# Side-chain substitutions in a minibinder against Clostridium shikimate kinase

A phenylalanine on one helix of Clostridium shikimate kinase stood out at the binding site, with aromatic, aliphatic and acidic side chains of a 66-residue minibinder gathered around it. All structures and changes in binding described here were computed, and none was checked by experiment.

Target: MKLLETNIVLIGMPGCGKTTIGKKLSEKIGVKFCDVDEYIVNYTKKSIGELFLKGEDYFRRIEREAIKELSKEYPQIIATGGGVVKDSRNINELKKNGTIIFINRPLENILSDINIKERPLLKEKPEKLYDIYKERYKLYKGYCNKEIINKNLYNCIDDICNYIKI

Starting design: MKDFFELLAEFAENGKDMSDEELKEEYKFLTREAERFAKENGVDFSLLMFFVEEVFSLHKALKKEQ

Modelled complex:
């Protein structure tokens, strides 16, 4: 049995299960867990919404700095924000000491959790949301070492452990 | 009264014609509407913000190409 020697980095859409999976992996493996957005909130004492209101560039600079600092420590499990992949510098830092797992929860399932099926836009023209997602999916897929489909949280955790061989 | 997804759809359609200042104000407006909608409906703010940011980034990219 191998001990974890590098980070497990979780990327994916908001609502894909990164934080829940990360916490459960942390418990199972016995290494610490860090959520990058929680780190940012604790460091800045501001909500993510407050930071976005100062401008996207402002938030993304803080996010990049947080990732650079957090990626220096290993082994741990790092759950990232959904937009981490928008800056390849984040990916480059995370890969130095970590393996990037794309948690793919189908957009249909993510949207169903928020109970917005009754909204006219989603019933009649859902393709706009899927078109918007399509470009982000390419980034997740292109940057990850392994894509794992999350249709069941516990199966997803088992798949990660099997891939990492722990 | 328009909800967040109606406002987002309008931004997706009309943002290509907005000035840089109009885009900045619309981004702030939609960020506030995303927070309100998330709180009122128990929805993940980050998911709503994903859509806002992607539409905003698209419109910014199109303006740079001109």
């Amino acid at each position: 049995m191998k001990l974890l020697e590098t980070n497990i980095v979780l990327i994916g859409m908001p609502g894909c299960g990164k934080t829940t999976i990360g916490k459960k992996l942390s418990e199972k493996i016995g290494v610490k867990f860090c959520d990058v957005d929680e780190y940012i909130v604790n460091y800045t004492k501001k909500s993510i919404g407050e930071l976005f209101l100062k401008g996207e560039d402002y938030f993304r600079r803080i996010e990049r700095e947080a990732i650079k600092e957090l990626s220096k420590e290993y082994p741990q499990i790092i759950a990232t924000g959904g937009g981490v992949v928008k800056d390849s510098r984040n990916i480059n830092e995370l890969k130095k000491n970590g393996t990037i797992i794309f948690i793919n929860r189908p957009l249909e399932n993510i949207l169903s959790d928020i109970n917005i099926k009754e909204r006219p836009l989603l019933k009649e023209k859902p393709e706009k949301l899927y078109d918007i997602y399509k470009e982000r999916y390419k980034l997740y897929k292109g940057y990850c070492n392994k894509e794992i489909i999350n249709k069941n949280l516990y199966n997803c955790i088992d798949d990660i452990c099997n891939y990492i061989k722990i | 009264m328009k909800d967040f997804f109606e406002l987002l759809a309008e931004f997706a359609e009309n943002g290509k014609d907005m000035s840089d200042e109009e885009l900045k104000e619309e981004y702030k407006f939609l960020t506030r509407e995303a927070e309100r909608f998330a709180k009122e409906n128990g929805v993940d703010f980050s998911l709503l913000m994903f859509f806002v940011e992607e539409v905003f980034s698209l419109h910014k990219a199109l303006k740079k190409e001109q």

That target residue, Phe52, met binder helices 2 and 3. Helix 3 also ran across a nonpolar patch including target Met13, Ile110 and Ile132, beside the basic residues Arg60, Lys86 and Arg136. Each variant was made from, and compared with, the best design so far, called the working design.

## 1. L47H

L47H ranked far lower than the starting design. Leu47, on binder helix 3, had packed against target Ile110 and Ile114, and a polar imidazole probably suited these aliphatic neighbors poorly. The variant could not be placed reliably on the target, so its contacts remained unknown.

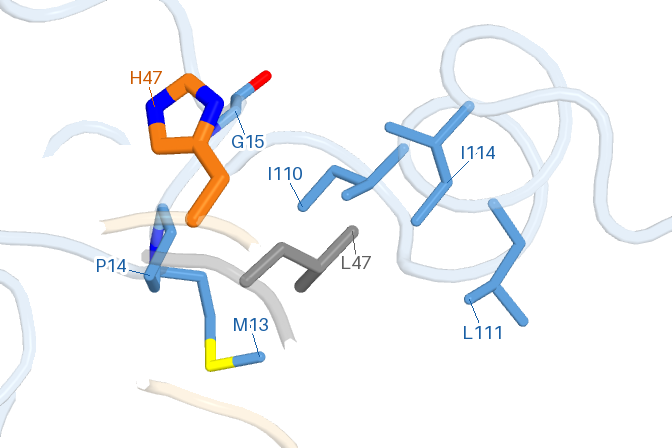
L47H near target Ile110 and Ile114, with the old side chain gray, the new one orange and target residues blue. Each close-up shows one of several predicted models, with close polar atoms joined by dashes; the text goes by what most predictions agree on, which may be fewer bonds.

## 2. T31W/E54S

T31W/E54S was strongly disfavored by the calculation. On helix 2, Trp31 extended the threonine's contact with target Leu53 to Gly49 and Phe52. On helix 3, Ser54 still touched target Ile132 but lacked the glutamate's salt bridge to Arg136, and binder Phe51 and Val55 lost Ile132. Either the bulky indole or the shortened side chain could have been responsible.

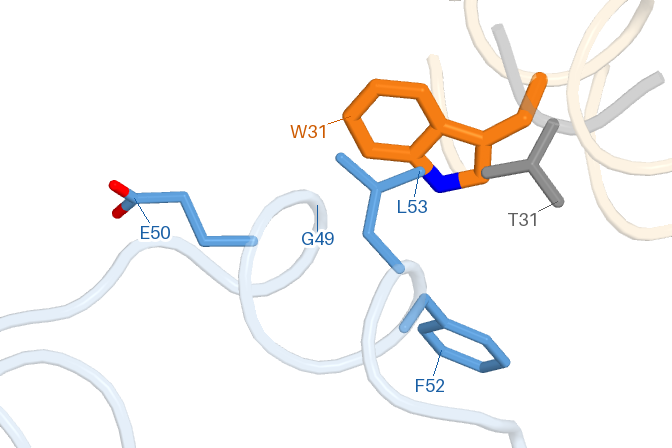
T31W beside target Gly49, Phe52 and Leu53.

## 3. A9F

A9F was expected to enhance affinity. Ala9, on helix 1, had only grazed target Leu121 and Lys128, whereas the phenyl ring packed against both and reached Leu122 and Leu129. Binder Phe5 also gained Leu129, although Phe50 lost Ile132. The ring probably covered nonpolar surface that a methyl group had left open. This variant became the working design.

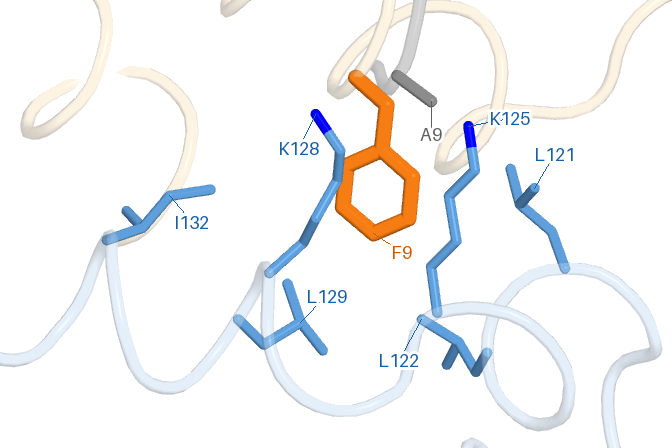
A9F among target Leu121, Leu122, Lys128 and Leu129.

## 4. F5E/F56H

F5E/F56H left predicted affinity essentially unchanged. On helix 1, Glu5 gave up the phenylalanine's contacts with target Ile116, Arg119 and Leu129, but kept Leu122 and hydrogen-bonded to the backbone of Lys123 and Glu124. His56, on helix 3, added a hydrogen bond to target Glu56. The polar gains may have offset the lost packing, and neither substitution was kept.

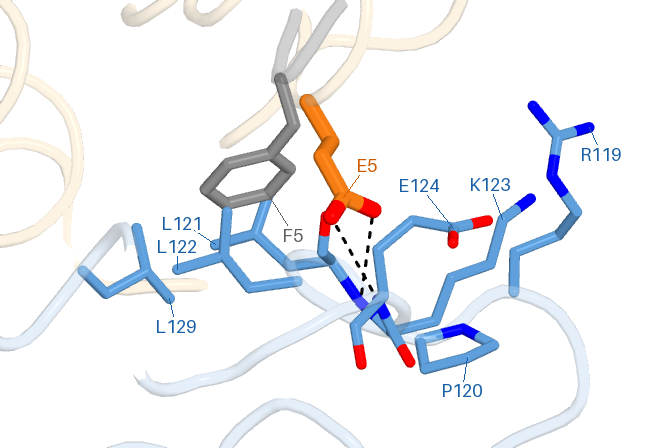
F5E near target Leu122, Lys123 and Glu124.

## 5. K28I/R32M

K28I/R32M ranked level with the working design and was set aside. Both positions lay on helix 2 beside target Leu53. Ile28 packed where the lysine had hardly reached, while Met32 largely lost the arginine's contact, so one contact apparently replaced another.

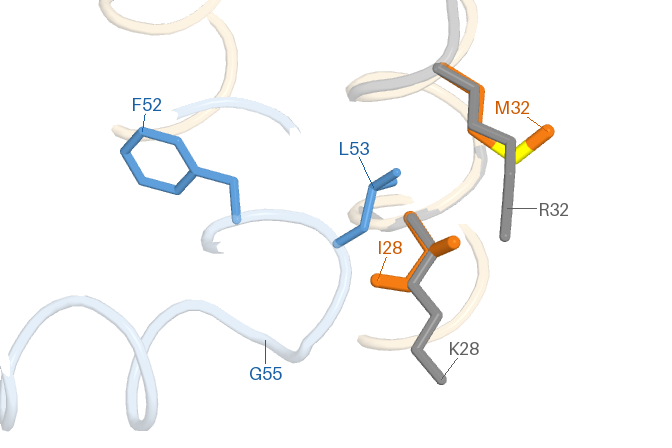
K28I/R32M beside target Phe52 and Leu53.

## 6. Y27F/F50S

Y27F/F50S came out ahead in the prediction. Phe27, on helix 2, retained the tyrosine's packing on target Phe52 and Glu56. Ser50, on helix 3, gave up target Met13 and Arg136, stayed against Pro14 and hydrogen-bonded to Tyr133. Binder Leu8 and Phe9 now reached Ile132, and Glu53 paired with Arg136. Removing the ring at position 50 may have let its neighbors settle closer, but neither substitution was tested alone. Both were carried forward.

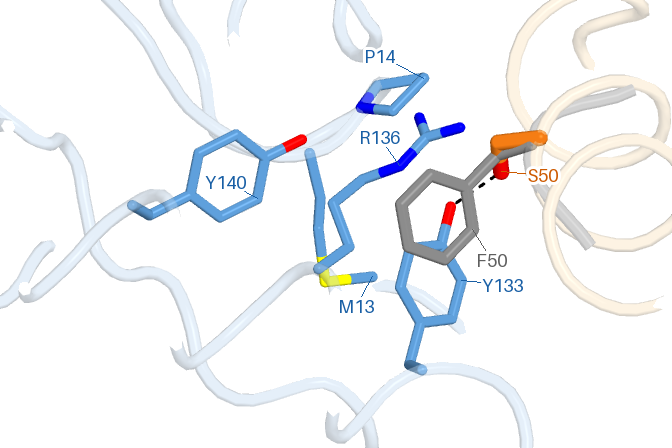
F50S near target Met13, Pro14, Tyr133 and Arg136.

## 7. F45S

Predicted affinity decreased sharply with F45S. Phe45, on helix 3, had lain against target Gly49, whereas the serine made no lasting contact, and binder Leu8 and Phe9 lost Ile132. Glycine leaves the backbone open to a flat ring, and serine was probably too small to cover it.

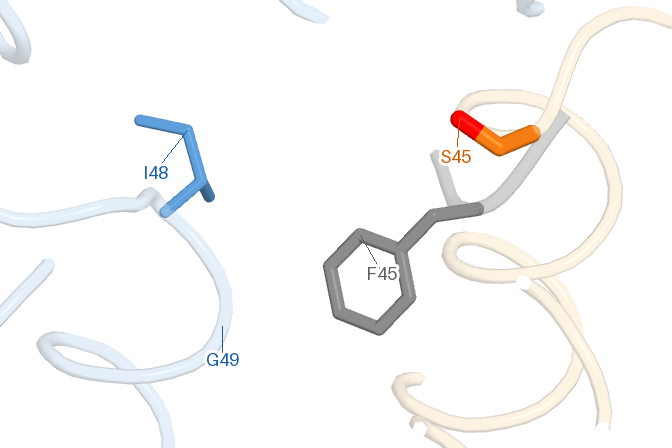
F45S opposite target Ile48 and Gly49.

## 8. E54M

E54M was favored by the calculation. Glu54, on helix 3, had formed salt bridges with target Lys86 and Arg136. Methionine surrendered these but kept the packing on Ile132 and Arg136 and added Met13 and Tyr133, while binder Glu53 took over the pairing with Lys86. A long, flexible, nonpolar side chain seemed to fill this site better than a carboxylate, in a way that the serine of variant 2 could not. Met54 joined the working design.

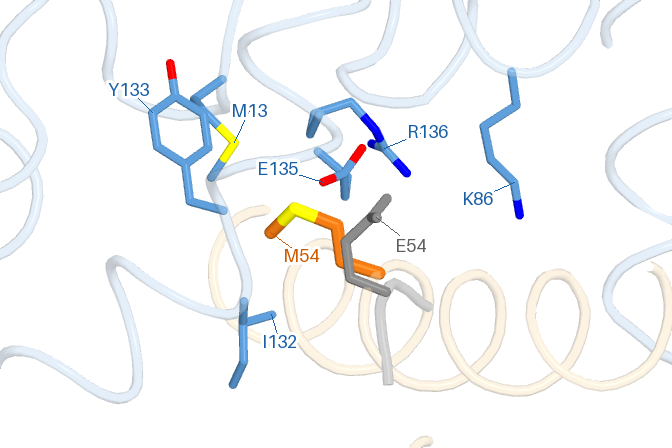
E54M among target Met13, Ile132, Tyr133 and Arg136.

## 9. S57D

S57D was expected to reduce affinity. Ser57, on helix 3, had hydrogen-bonded to target Lys86. Aspartate formed salt bridges with Lys86 and Arg136 but also sat close to target Glu56, and binder Phe51 lost Met13 and Ile132. Repulsion and weakened packing may have outweighed the new ion pairs.

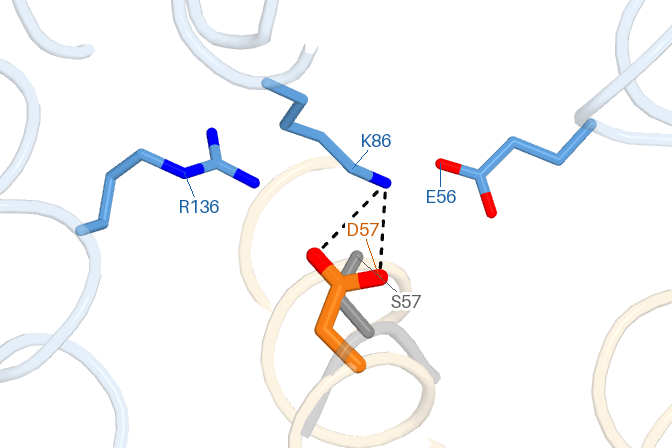
S57D near target Glu56, Lys86 and Arg136.

## 10. N41H/L47V

The calculation made little distinction between N41H/L47V and the working design. His41, on helix 2, preserved the asparagine's hydrogen bond to target Arg119. Val47 kept the leucine's contact with Ile110 and added Pro14 and Ile114. Each position retained its general chemistry, and the pair was not adopted.

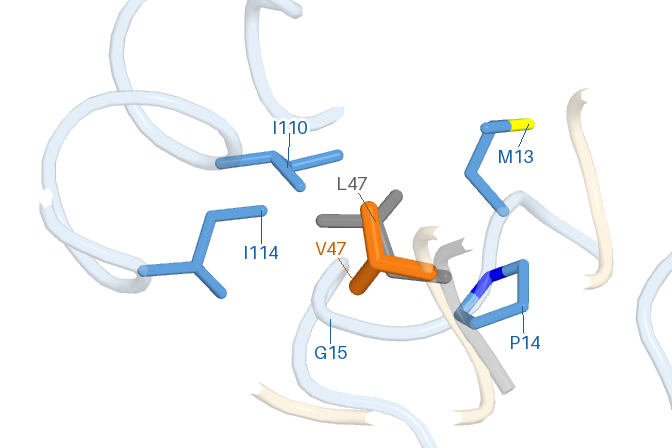
L47V near target Pro14, Ile110 and Ile114.

## 11. N41H

N41H alone also ranked about level. This time the histidine only brushed target Arg119 and did not reproduce the asparagine's hydrogen bond, suggesting that the bond contributed little. Asn41 was retained.

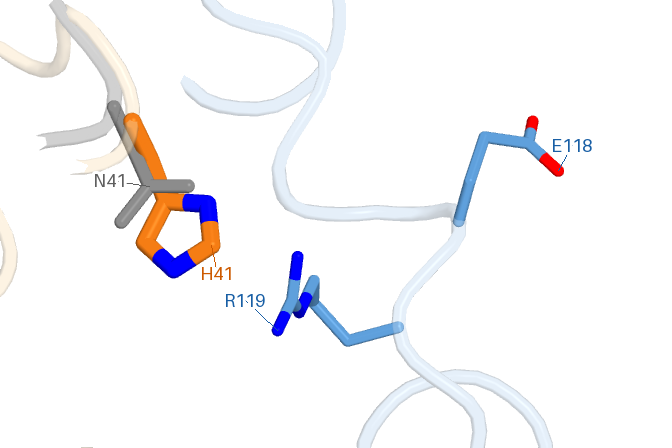
N41H beside target Glu118 and Arg119.

## 12. F27I

F27I came out far behind in the prediction. Isoleucine still touched target Phe52 but exchanged Glu56 for Leu53, and the binder shifted on the target. On helix 1, binder Phe5 lost Leu122, and Phe9 lost Lys128 and Ile132. An aromatic ring at position 27, whether tyrosine or phenylalanine, probably helped set the orientation of the whole binder.

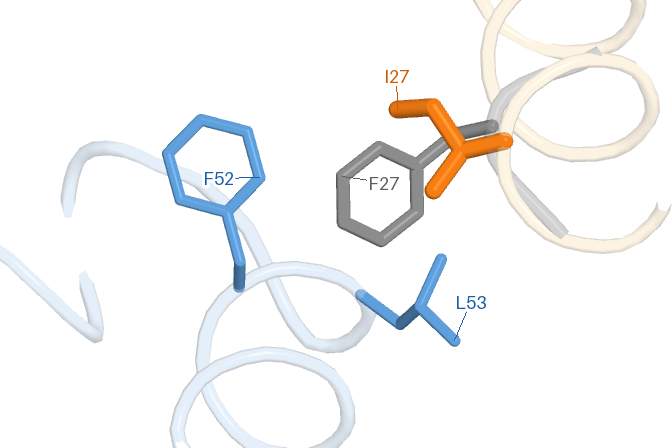
F27I beside target Phe52 and Leu53, with the old binder superimposed on the new pose.

## 13. F5V/R32E

With F5V/R32E, predicted affinity fell steeply. Val5 kept target Ile114 but no longer reached Leu122 or Leu129, and Glu32 lost the arginine's contact with Leu53. The binder moved, taking its Phe9 away from Lys128 and Ile132. Both positions had been changed in earlier variants without a net penalty, so the cause may have been valine's short reach, the new negative charge, or both.

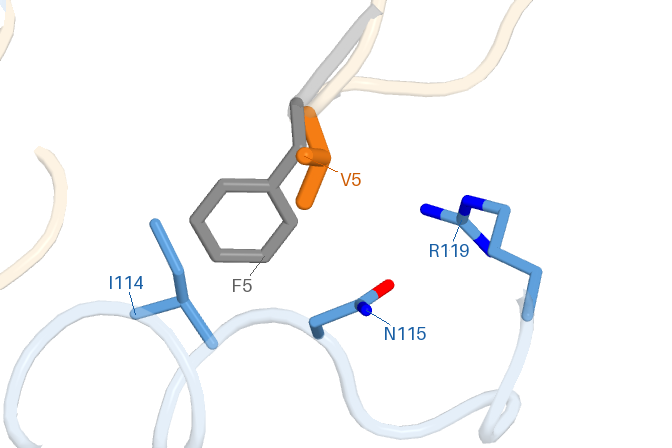
F5V near target Ile114 and Arg119, with the old binder superimposed on the new pose.

## 14. L47V

L47V alone had no clear effect on predicted affinity and was not kept. Valine again added target Pro14 and Ile114 to the Ile110 contact, while binder Phe9 lost Ile132. Together with variant 1, this suggested that aliphatic character mattered more here than exact size.

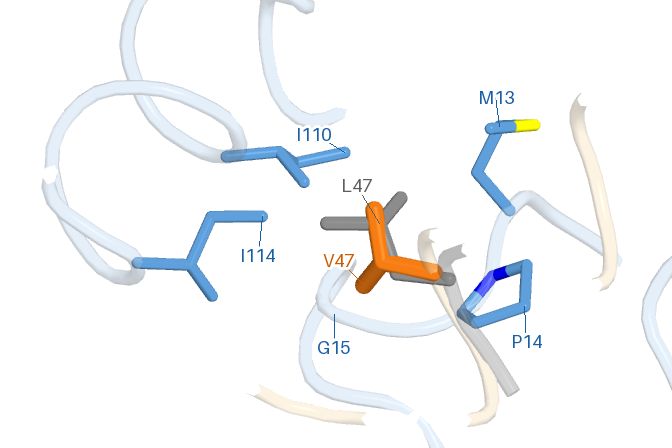
L47V with target Pro14, Ile110 and Ile114.

## 15. E13D

E13D was neither favored nor disfavored. On helix 1, aspartate formed a salt bridge to target Lys128 where glutamate had held no stable contact, but binder Lys60 lost its pairing with target Asp57. The exchange offered no evident gain, and Glu13 stayed.

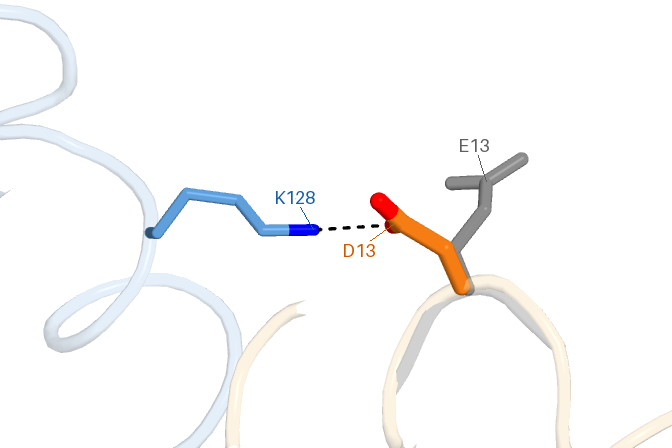
E13D beside target Lys128.

## 16. T31I

T31I ranked alongside the working design and was not adopted. Isoleucine packed on target Leu53 as threonine had, so one branched side chain apparently served as well as the other. New contacts from binder Met49 to Ile48 and from Glu53 to Lys86 brought no clear benefit.

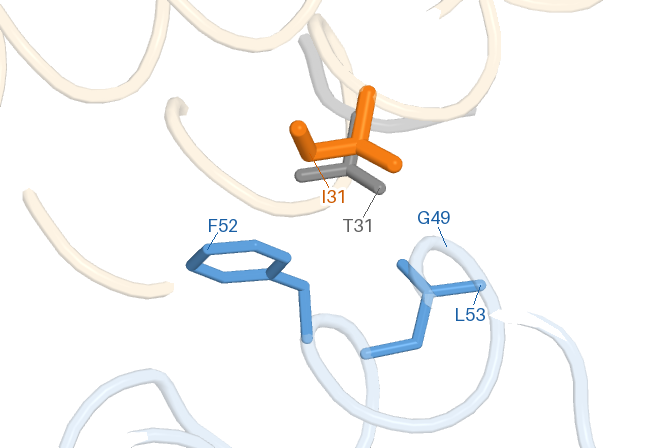
T31I near target Phe52 and Leu53.

## 17. M18F

Predicted affinity held steady with M18F, which was not carried forward. Neither side chain at this binder loop position made a sustained contact with the target, consistent with a location outside the interface.

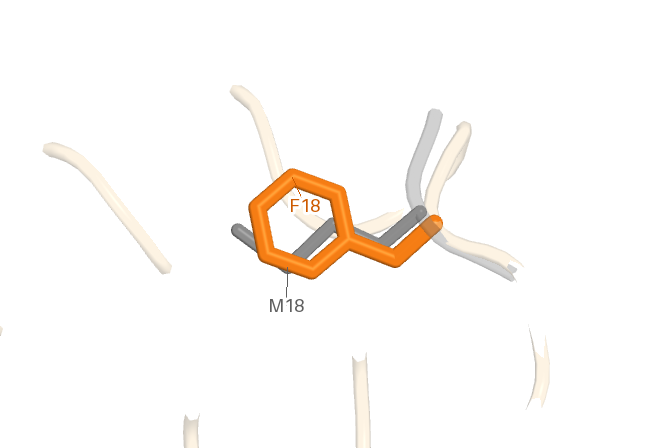
M18F, with no target residue near enough to be drawn.

The best design overall was variant 8, carrying A9F/Y27F/F50S/E54M. It ranked far higher than the starting design, and its interface was predicted with confidence.

Final design: MKDFFELLFEFAENGKDMSDEELKEEFKFLTREAERFAKENGVDFSLLMSFVEMVFSLHKALKKEQ

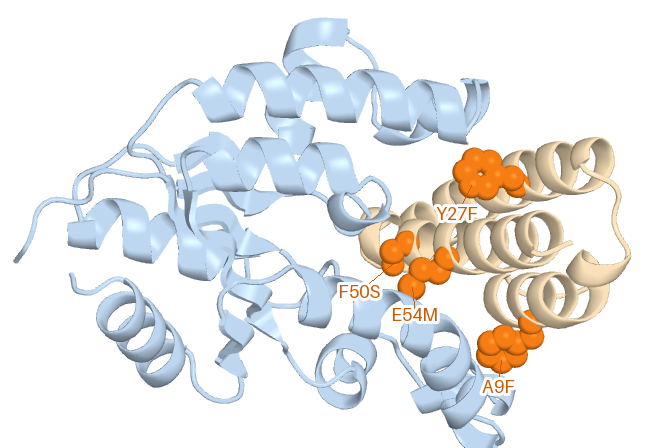
The final complex, with the target pale blue, the binder pale orange and the side chains that differ from the start as orange spheres.

Against this target, the predictions favor well-placed nonpolar packing: an aromatic ring at binder position 9 over target Leu121, Leu122 and Leu129, another at 27 against Phe52, and a third at 45 over Gly49. They also favor leucine or valine at 47 against Ile110, and methionine at 54 among Met13, Ile132 and Tyr133. Serine at 50 was favored in combination with Phe27. Around this packing, binder Glu53 pairs with target Arg60, Lys86 and Arg136, and the neutral Ser57 hydrogen-bonds to Lys86.

The calculation disfavors histidine at 47, isoleucine at 27, serine at 45 and aspartate at 57 near target Glu56, as well as the pairs T31W/E54S and F5V/R32E. Added salt bridges alone were not expected to enhance affinity.